User: The target is the pEK499-p136 HEPN domain-containing protein from Moraxellaceae, possibly just one domain of it, and the binder is a 70-residue minibinder.

Target: MATTTIYEDLSAAYDLENMQALMATKDLLGAMLRIHFILEAFLDIWCNKITNCEDFFDLKRFTSFDTKLEISKKLGLPSELAVVFKLFNKIRNKFAHRPNYVICSNDLDNIHQAINQINTHDNHSKFTMIVFNEREIRWDTPDIPIIDSLLLNYFTLSQKVNDVFANEFSKRNISFTIQGQQA

Starting binder: MSYKEDLKKILKEAAEEIIELFEENGEEVDIAEEPAFVLIDEDGDVYVGNIVKDKKDKDKSKFVQKKISK

Folding the sequences together gives this model.
């Protein structure tokens, strides 16, 4: 059985050049910064759709990630997503304040456990493997590099965000997806 | 048949289905031949993700995902 989902409003979170750069990089800071901006795009999308305002955060004043997250929560963003977004932002903040900060496996384990607490209608499993442009990244890789673990966590989170957004917007009769099924 | 040949077939079939779905909705689209994002979960379900662009307006894009359960 196969299902196809078209996401009408995710282009800001799924820019092809950014995704290609993310999968090609071995620069851990660069990867974290790209993920940070994608998560911010998800918050922008949430608030735009909930309020029916295409440019909700297009203000004359800068709005920080933490402020966008707090507003998103008040607009109904599920708390289990908010926890993970906060964890990623804490790591990004450490890079901003500590010139030689290095992400450790414990930071990624905490993120991984928080992602596993996100309930979806469609998928409760974690992804074990990513394939992109013939590059394979697997959880069962011996001594998995930190950047590979980061990417697996990000893509698992991204998949769960897509599902949670689709379900939450459907409950509110907000257009977000088009479904196609083939036998 | 090898794993890579199976994956290639899955990617080709997914692309064909996506184009048909957009055509059913009155849209002509391009799927970048590079690269699909393939995610495989612990149950063996396969998720094929593509970024799809409107043939007439390259600035318009959508994320499309096909889930293949088995």
């Amino acid at each position: 059985m196969a299902t196809t989902t078209i996401y009408e409003d995710l282009s800001a979170a799924y820019d092809l050049e950014n995704m290609q750069a993310l999968m090609a990089t071995k620069d851990l800071l660069g990867a974290m910064l790209r993920i940070h901006f994608i998560l911010e795009a998800f918050l922008d999308i949430w608030c735009n759709k909930i309020t029916n305002c295409e440019d909700f955060f297009d203000l004359k004043r800068f709005t920080s990630f933490d402020t966008k997250l707090e507003i998103s929560k008040k607009l109904g963003l599920p708390s289990e997503l908010a926890v993970v977004f906060k964890l990623f932002n804490k790591i990004r903040n450490k890079f901003a304040h500590r010139p030689n900060y290095v992400i450790c496996s414990n930071d990624l384990d905490n993120i991984h456990q928080a992602i596993n607490q996100i309930n979806t209608h469609d998928n409760h499993s974690k992804f074990t493997m990513i394939v992109f442009n013939e590059r394979e990244i697997r959880w069962d890789t011996p001594d998995i590099p930190i950047i590979d673990s980061l990417l697996l966590n990000y893509f698992t989170l991204s998949q769960k965000v897509n599902d949670v957004f689709a379900n939450e917007f459907s409950k509110r009769n907000i257009s977000f997806t088009i479904q196609g099924q083939q036998a | 048949m090898s794993y890579k040949e199976d994956l290639k077939k899955i990617l080709k079939e997914a692309a064909e289905e996506i184009i048909e779905l957009f055509e059913e909705n009155g849209e002509e689209v391009d799927i970048a031949e590079e690269p699909a994002f393939v995610l495989i979960d612990e149950d063996g379900d396969v998720y094929v993700g593509n970024i799809v662009k409107d043939k007439k307006d390259k600035d318009k894009s959508k994320f499309v995902q096909k889930k293949i359960s088995k």

What is the site like?

Expert: It combines two target strands, around Met1 to Tyr7 and Thr128 to Phe132, with nearby helices and loops. The binder's first and third strands pair with those strands through backbone hydrogen bonds. All structures and binding outcomes here are computed rather than measured. Each trial changes the parent, meaning the best binder so far.

User: The first trial is p.Glu17Leu/p.Ile40Val. Glu17 touches target Gln182, while Ile40 pairs with target Thr128 and Met129.

Expert: The pair is predicted to be harmful. Val40 keeps the pairing, but Leu17 finds no steady partner. Losing the polar contact or shortening the side chain beside target Met129 may be responsible.

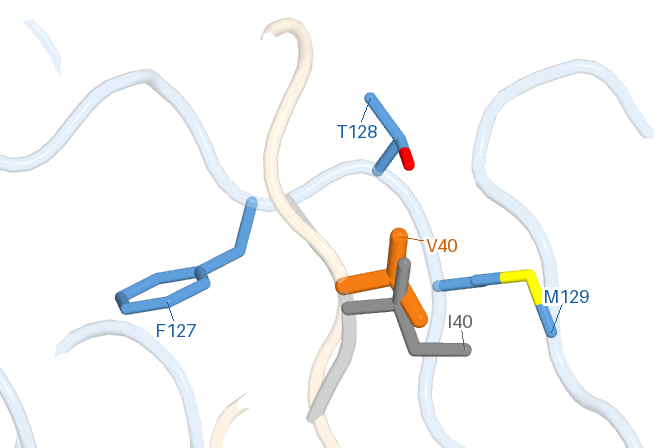
The p.Ile40Val change beside target Thr128 and Met129, with the old side chain gray, the new one orange and target residues blue. Here and below, any dashes link polar atoms that lie close in one sampled model; the description keeps to bonds found in a majority of the models.

User: What about p.Glu42Arg/p.Lys66Tyr? Glu42 makes a backbone bond with target Lys126, and Lys66 touches target Ala2.

Expert: This is predicted to be neutral, so the parent stays. Arg42 adds target Thr128 and Tyr66 meets target Thr4 and Ile6, but the pose shifts, and losses elsewhere may offset the gains.

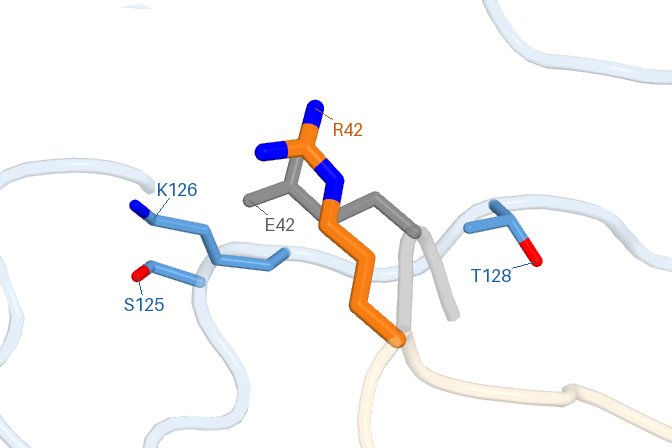
The p.Glu42Arg change near target Lys126 and Thr128.

User: Next is p.Leu39Phe/p.Gly49Trp. Leu39, in the first strand, touches target Phe127 and Ile130. Gly49, in the second, has no steady contact.

Expert: The modelled interaction gets much stronger, and this becomes the parent. Phe39 additionally reaches target Phe155. Trp49 lies against target Tyr14, Phe155, Ser158 and Gln159, hydrogen bonding to the last. The rings probably fill vacant hydrophobic space, though their contributions cannot be separated.

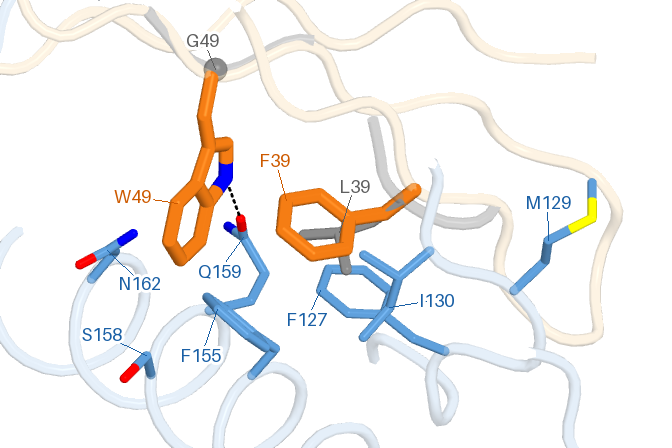
The p.Leu39Phe/p.Gly49Trp changes among target Phe127, Ile130, Phe155 and Gln159.

User: And p.Phe37Tyr/p.Phe39Val/p.Lys53Arg? Phe37 touches target Met19, Met23, Phe132 and Phe155, with Phe39 alongside. Lys53 grazes target Leu16.

Expert: They are predicted to be highly damaging. Arg53 settles against target Leu16, but Tyr37 loses target Met23 and Val39 retains only target Phe127. The hydrophobic cluster probably fits less snugly.

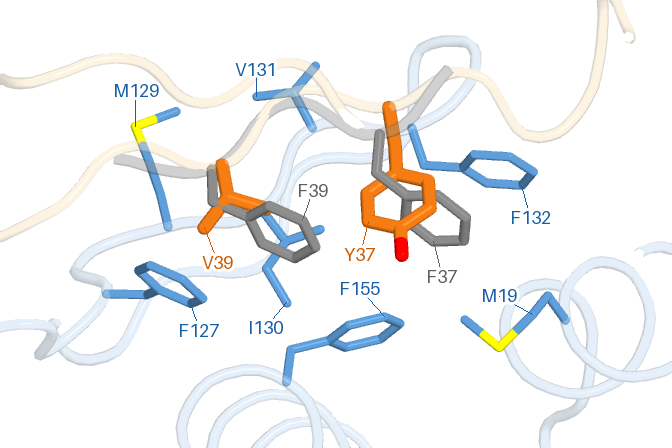
The p.Phe37Tyr/p.Phe39Val changes near target Met19, Phe127 and Phe155.

User: How does p.Ile51Asp/p.Ser61Thr fare? Ile51 covers target Tyr14, Leu16 and Met19, and Ser61 brushes target Ser11.

Expert: It is predicted to bind far more weakly. Thr61 remains peripheral, while Asp51 keeps only target Leu16. A carboxylate is probably costly on this greasy patch, where it sheds water without finding a partner.

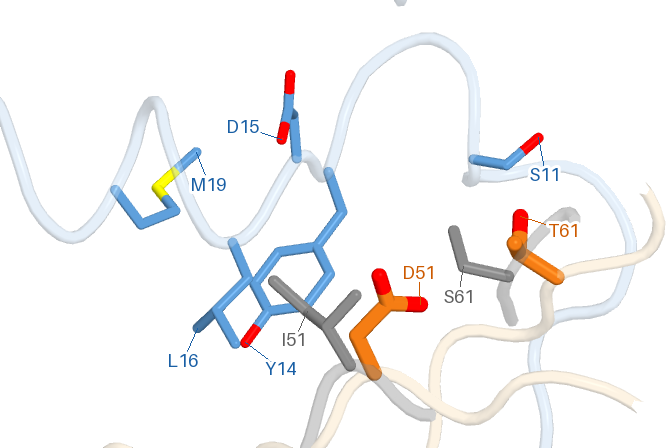
The p.Ile51Asp/p.Ser61Thr changes near target Ser11, Tyr14 and Leu16.

User: Consider p.Phe22Tyr/p.Ser69His. The helix residue Phe22 touches target Ile6, and Ser69 pairs with target Met1.

Expert: The combination is predicted to be deleterious. Both interactions persist, and His69 also leans against Met1. Binder Leu21 loses target Gly180, but other contacts appear, leaving no clear explanation.

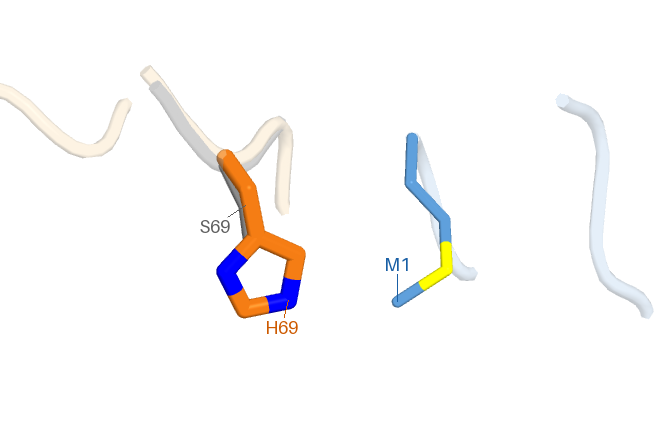
The p.Ser69His change beside target Met1.

User: Then p.Leu21Glu/p.Lys66Gly? Leu21 touches target Thr4, Ile6 and Gly180, while Lys66 now only skims target Ala2 to Thr4.

Expert: The modelled interaction gets weaker. Both new residues make only glancing contact. Glutamate probably covers target Ile6 less well, and glycine may loosen the strand.

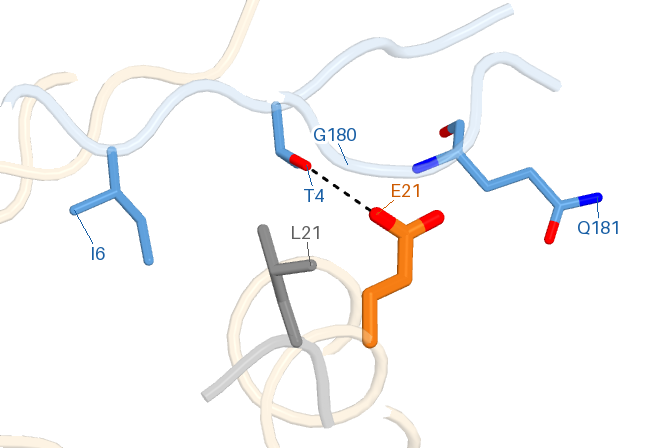
The p.Leu21Glu change near target Thr4, Ile6 and Gly180.

User: What of p.Phe63Trp/p.Lys67Tyr? Phe63 pairs with target Tyr7 and nestles against Tyr7, Leu10 and Tyr14. Lys67 pairs with target Thr3.

Expert: These are predicted to be harmful. Both pairings survive, and Tyr67 meets target His124. Trp63 trades its ring contacts with target Tyr7 and Leu10 for Leu16 and a hydrogen bond to Tyr14's backbone, suggesting a poorer fit in the original recess.

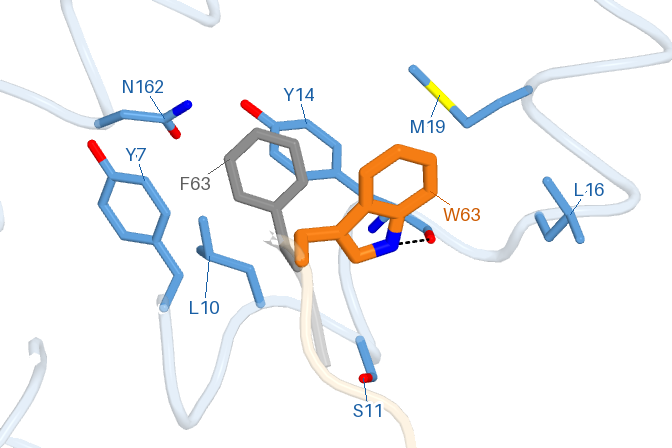
The p.Phe63Trp change among target Tyr7, Leu10, Tyr14 and Leu16.

User: Now p.Glu17Gln/p.Asp41Asn. Glu17 grazes target Thr4 and Gln182, and Asp41 touches target Ser125 and Phe127.

Expert: Both together are predicted to be tolerated, without displacing the parent. Gln17 rests against target Gln182, and Asn41 hydrogen bonds to target Ser125. Neither negative charge appears essential.

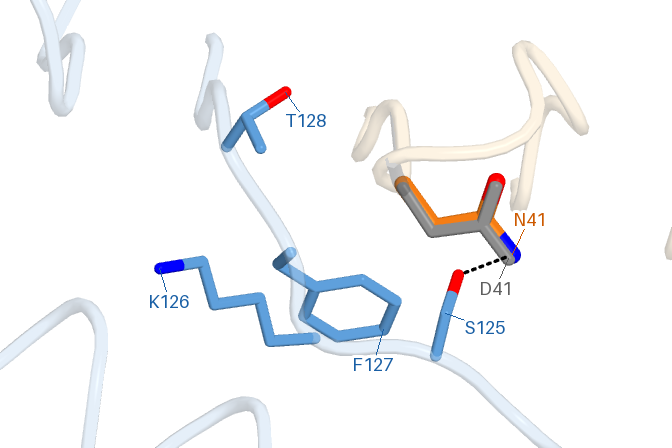
The p.Asp41Asn change beside target Ser125 and Phe127.

User: And p.Phe39Asn/p.Phe63Ser? Phe39 contacts target Phe127, Ile130 and Phe155, and Phe63 contacts target Tyr7, Leu10 and Tyr14.

Expert: The pair is predicted to be severely deleterious. Asn39 retains only target Phe127. Ser63 keeps its backbone pairing but otherwise touches just target Tyr14. Small polar groups probably leave both hydrophobic recesses underfilled.

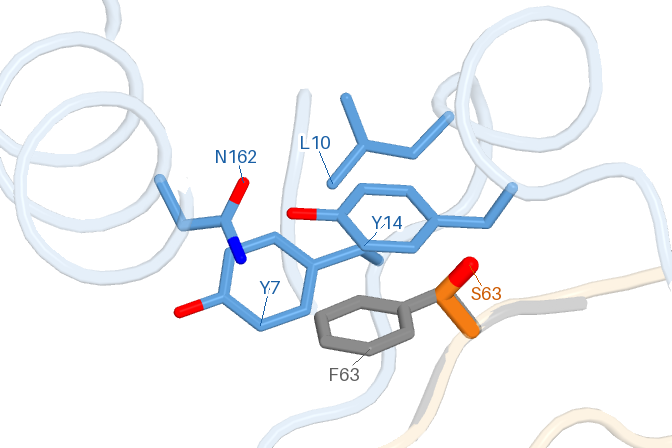
The p.Phe63Ser change near target Tyr7, Leu10 and Tyr14.

User: What happens with p.Asp41Ser/p.Ser69Asp? Asp41 lies by target Ser125 and Phe127, and Ser69 pairs with target Met1.

Expert: They are predicted to be harmless, and the parent stays. Ser41 only brushes the target, while Asp69 preserves the backbone bond, which needs no particular side chain.

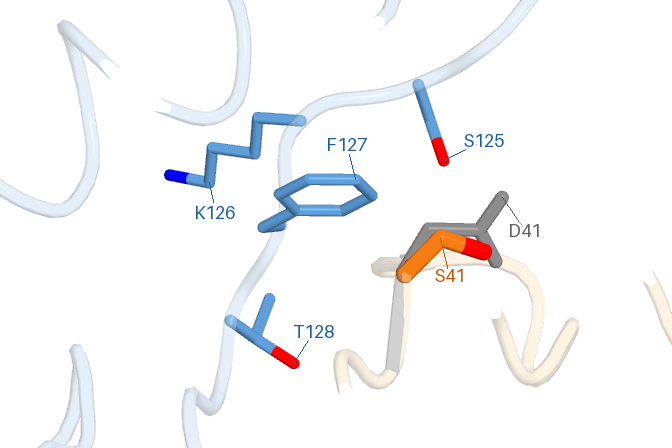
The p.Asp41Ser change near target Ser125 and Phe127.

User: Next, p.Pro35Asp/p.Ile51Leu/p.Ser69Glu. Pro35, in a loop, touches target Leu16 and Phe132. Ile51 covers target Tyr14, Leu16 and Met19, and Ser69 pairs with target Met1.

Expert: The trio is predicted to be beneficial and is carried forward. Asp35 keeps target Leu16 and hydrogen bonds to target Gln20, Leu51 meets target Ser11 and Leu16, and Glu69 keeps the pairing. The new bond may help, but no variant isolates it.

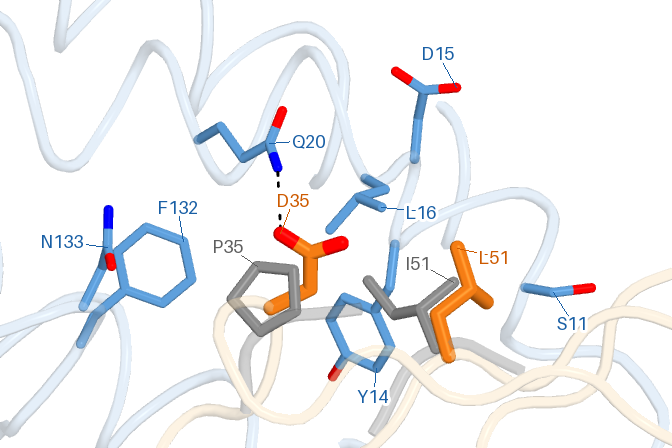
The p.Ile51Leu/p.Pro35Asp changes near target Ser11, Leu16 and Gln20.

User: How about p.Leu21Thr/p.Asp41Tyr/p.Phe63Tyr? Leu21 touches target Ile6 and Gly180, Asp41 touches target Ser125 and Phe127, and Phe63 sits against and pairs with target Tyr7.

Expert: The modelled interaction gets much weaker. Thr21 makes only faint contact, and Tyr41 meets target Asn123 and Phe127. Tyr63 moves to target Leu16 and Met19 and loses its backbone bond. Disrupted strand pairing probably contributes.

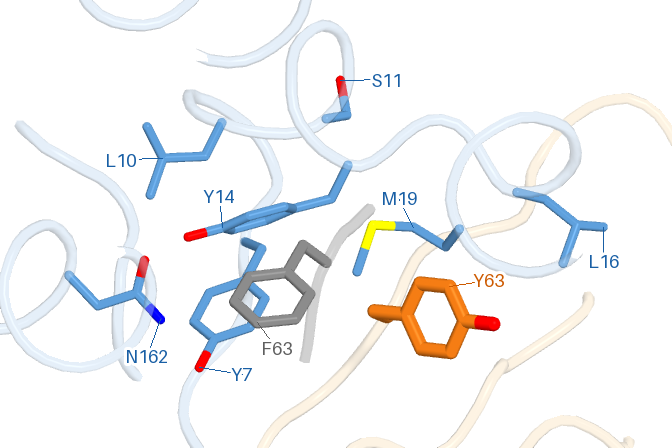
The p.Phe63Tyr change among target Tyr7, Leu10, Leu16 and Met19.

User: And p.Phe39Ile/p.Phe63Tyr? Phe39 touches target Phe127, Ile130 and Phe155, and Phe63 again starts beside target Tyr7.

Expert: This is predicted to be very damaging. Ile39 keeps all three partners, while Tyr63 again abandons target Tyr7 for Leu16 and Met19. The repeat suggests that the recess cannot accommodate the hydroxyl, though the change is never tested alone.

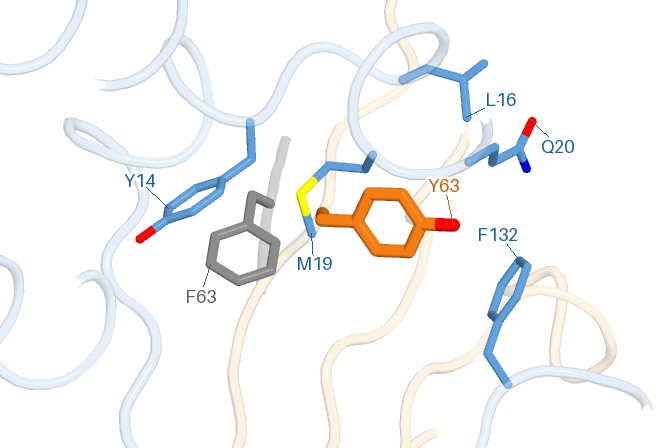
The p.Phe63Tyr change near target Tyr14, Leu16 and Met19, with the old binder laid onto the new pose.

User: Take p.Ala36Met/p.Lys62Phe. Ala36 skims target Val131 and Phe132, and Lys62 touches target Ile6.

Expert: The result is predicted to be neutral, leaving the parent in place. Met36 stays marginal, and Phe62 merely grazes target Ser11. The added bulk apparently finds little to cover.

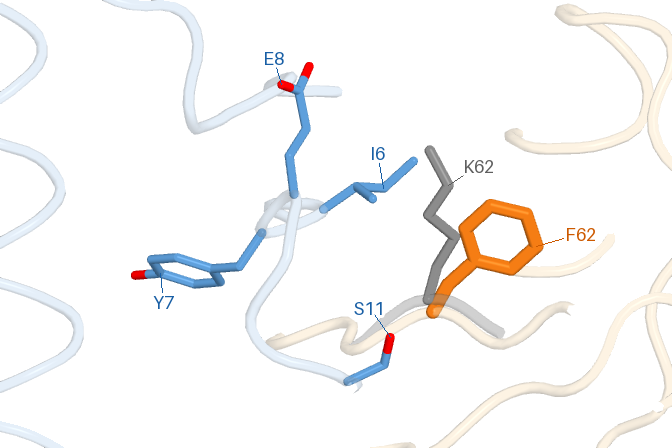
The p.Lys62Phe change near target Ile6 and Ser11.

User: What about p.Ser61Val/p.Lys66Val, both in the third strand? Ser61's backbone hydrogen bonds to target Ser11, and Lys66 brushes target Ala2 to Thr4.

Expert: This design is predicted to bind more tightly and becomes the parent. Val61 keeps the bond and adds side-chain contact with Ser11. Val66 rests on target Thr4, and binder Leu21 gains target Thr4 and Gln179. Valine favors strands, so it may also steady the pairing.

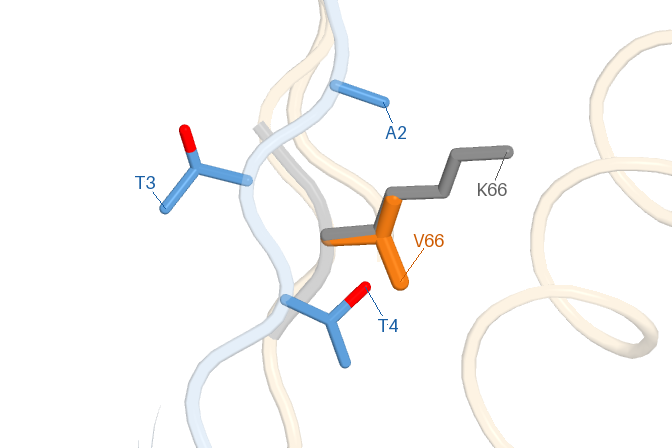
The p.Lys66Val change beside target Ala2, Thr3 and Thr4.

User: And p.Asp35Ile/p.Tyr47Lys/p.Trp49Phe? Asp35 bonds to target Gln20, Tyr47 touches target Phe127 and Gln159, and Trp49 spans target Tyr14, Met19, Phe155, Ser158 and Gln159.

Expert: They are predicted to be strongly harmful. Ile35 gains target Phe132 but loses the hydrogen bond. Lys47 forms a salt bridge with target Asp122 and bonds to target Gln159, while Phe49 retains only Gln159. The new polar links probably cannot replace the lost aromatic coverage.

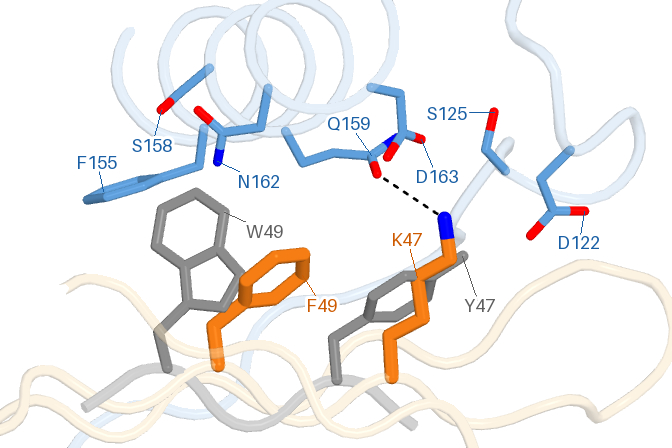
The p.Trp49Phe/p.Tyr47Lys changes near target Asp122, Phe155 and Gln159.

User: Which design comes out best, and what does this target want?

Expert: The best carries p.Pro35Asp/p.Leu39Phe/p.Gly49Trp/p.Ile51Leu/p.Ser61Val/p.Lys66Val/p.Ser69Glu. It is predicted to bind far more tightly than the start, with a confidently modelled interface.

Final binder: MSYKEDLKKILKEAAEEIIELFEENGEEVDIAEEDAFVFIDEDGDVYVWNLVKDKKDKDKVKFVQVKIEK

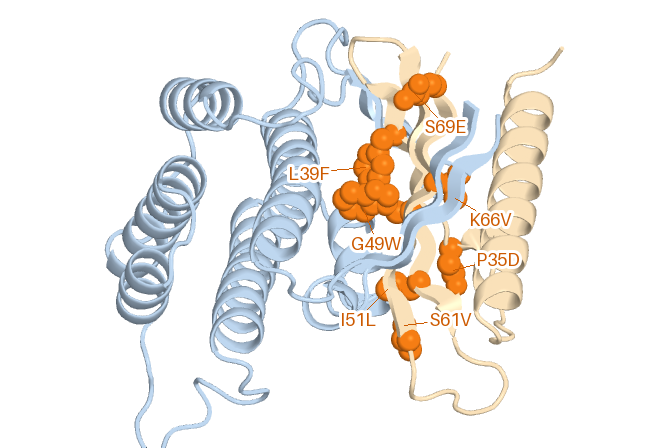
The final complex, with the target pale blue, the binder pale orange and side chains that differ from the start as orange spheres.

The predictions favor two paired binder strands with hydrophobic filling between them. Binder Phe37, Phe39 and Trp49 surround target Phe155, and binder Phe63 fits against target Tyr7, Leu10 and Tyr14. Aliphatic side chains suit binder position 21, by target Ile6, and position 51, by target Leu16. Valines at binder positions 61 and 66 and a hydrogen-bonding aspartate at 35 accompany predicted gains, while positions 36, 41, 42 and 62 appear more forgiving.

Because changes come in groups, individual preferences remain inferences. The predictions argue against small or polar residues at binder positions 39 and 63, tyrosine or tryptophan at 63, a smaller ring at 49, and negative charge at 21 or 51.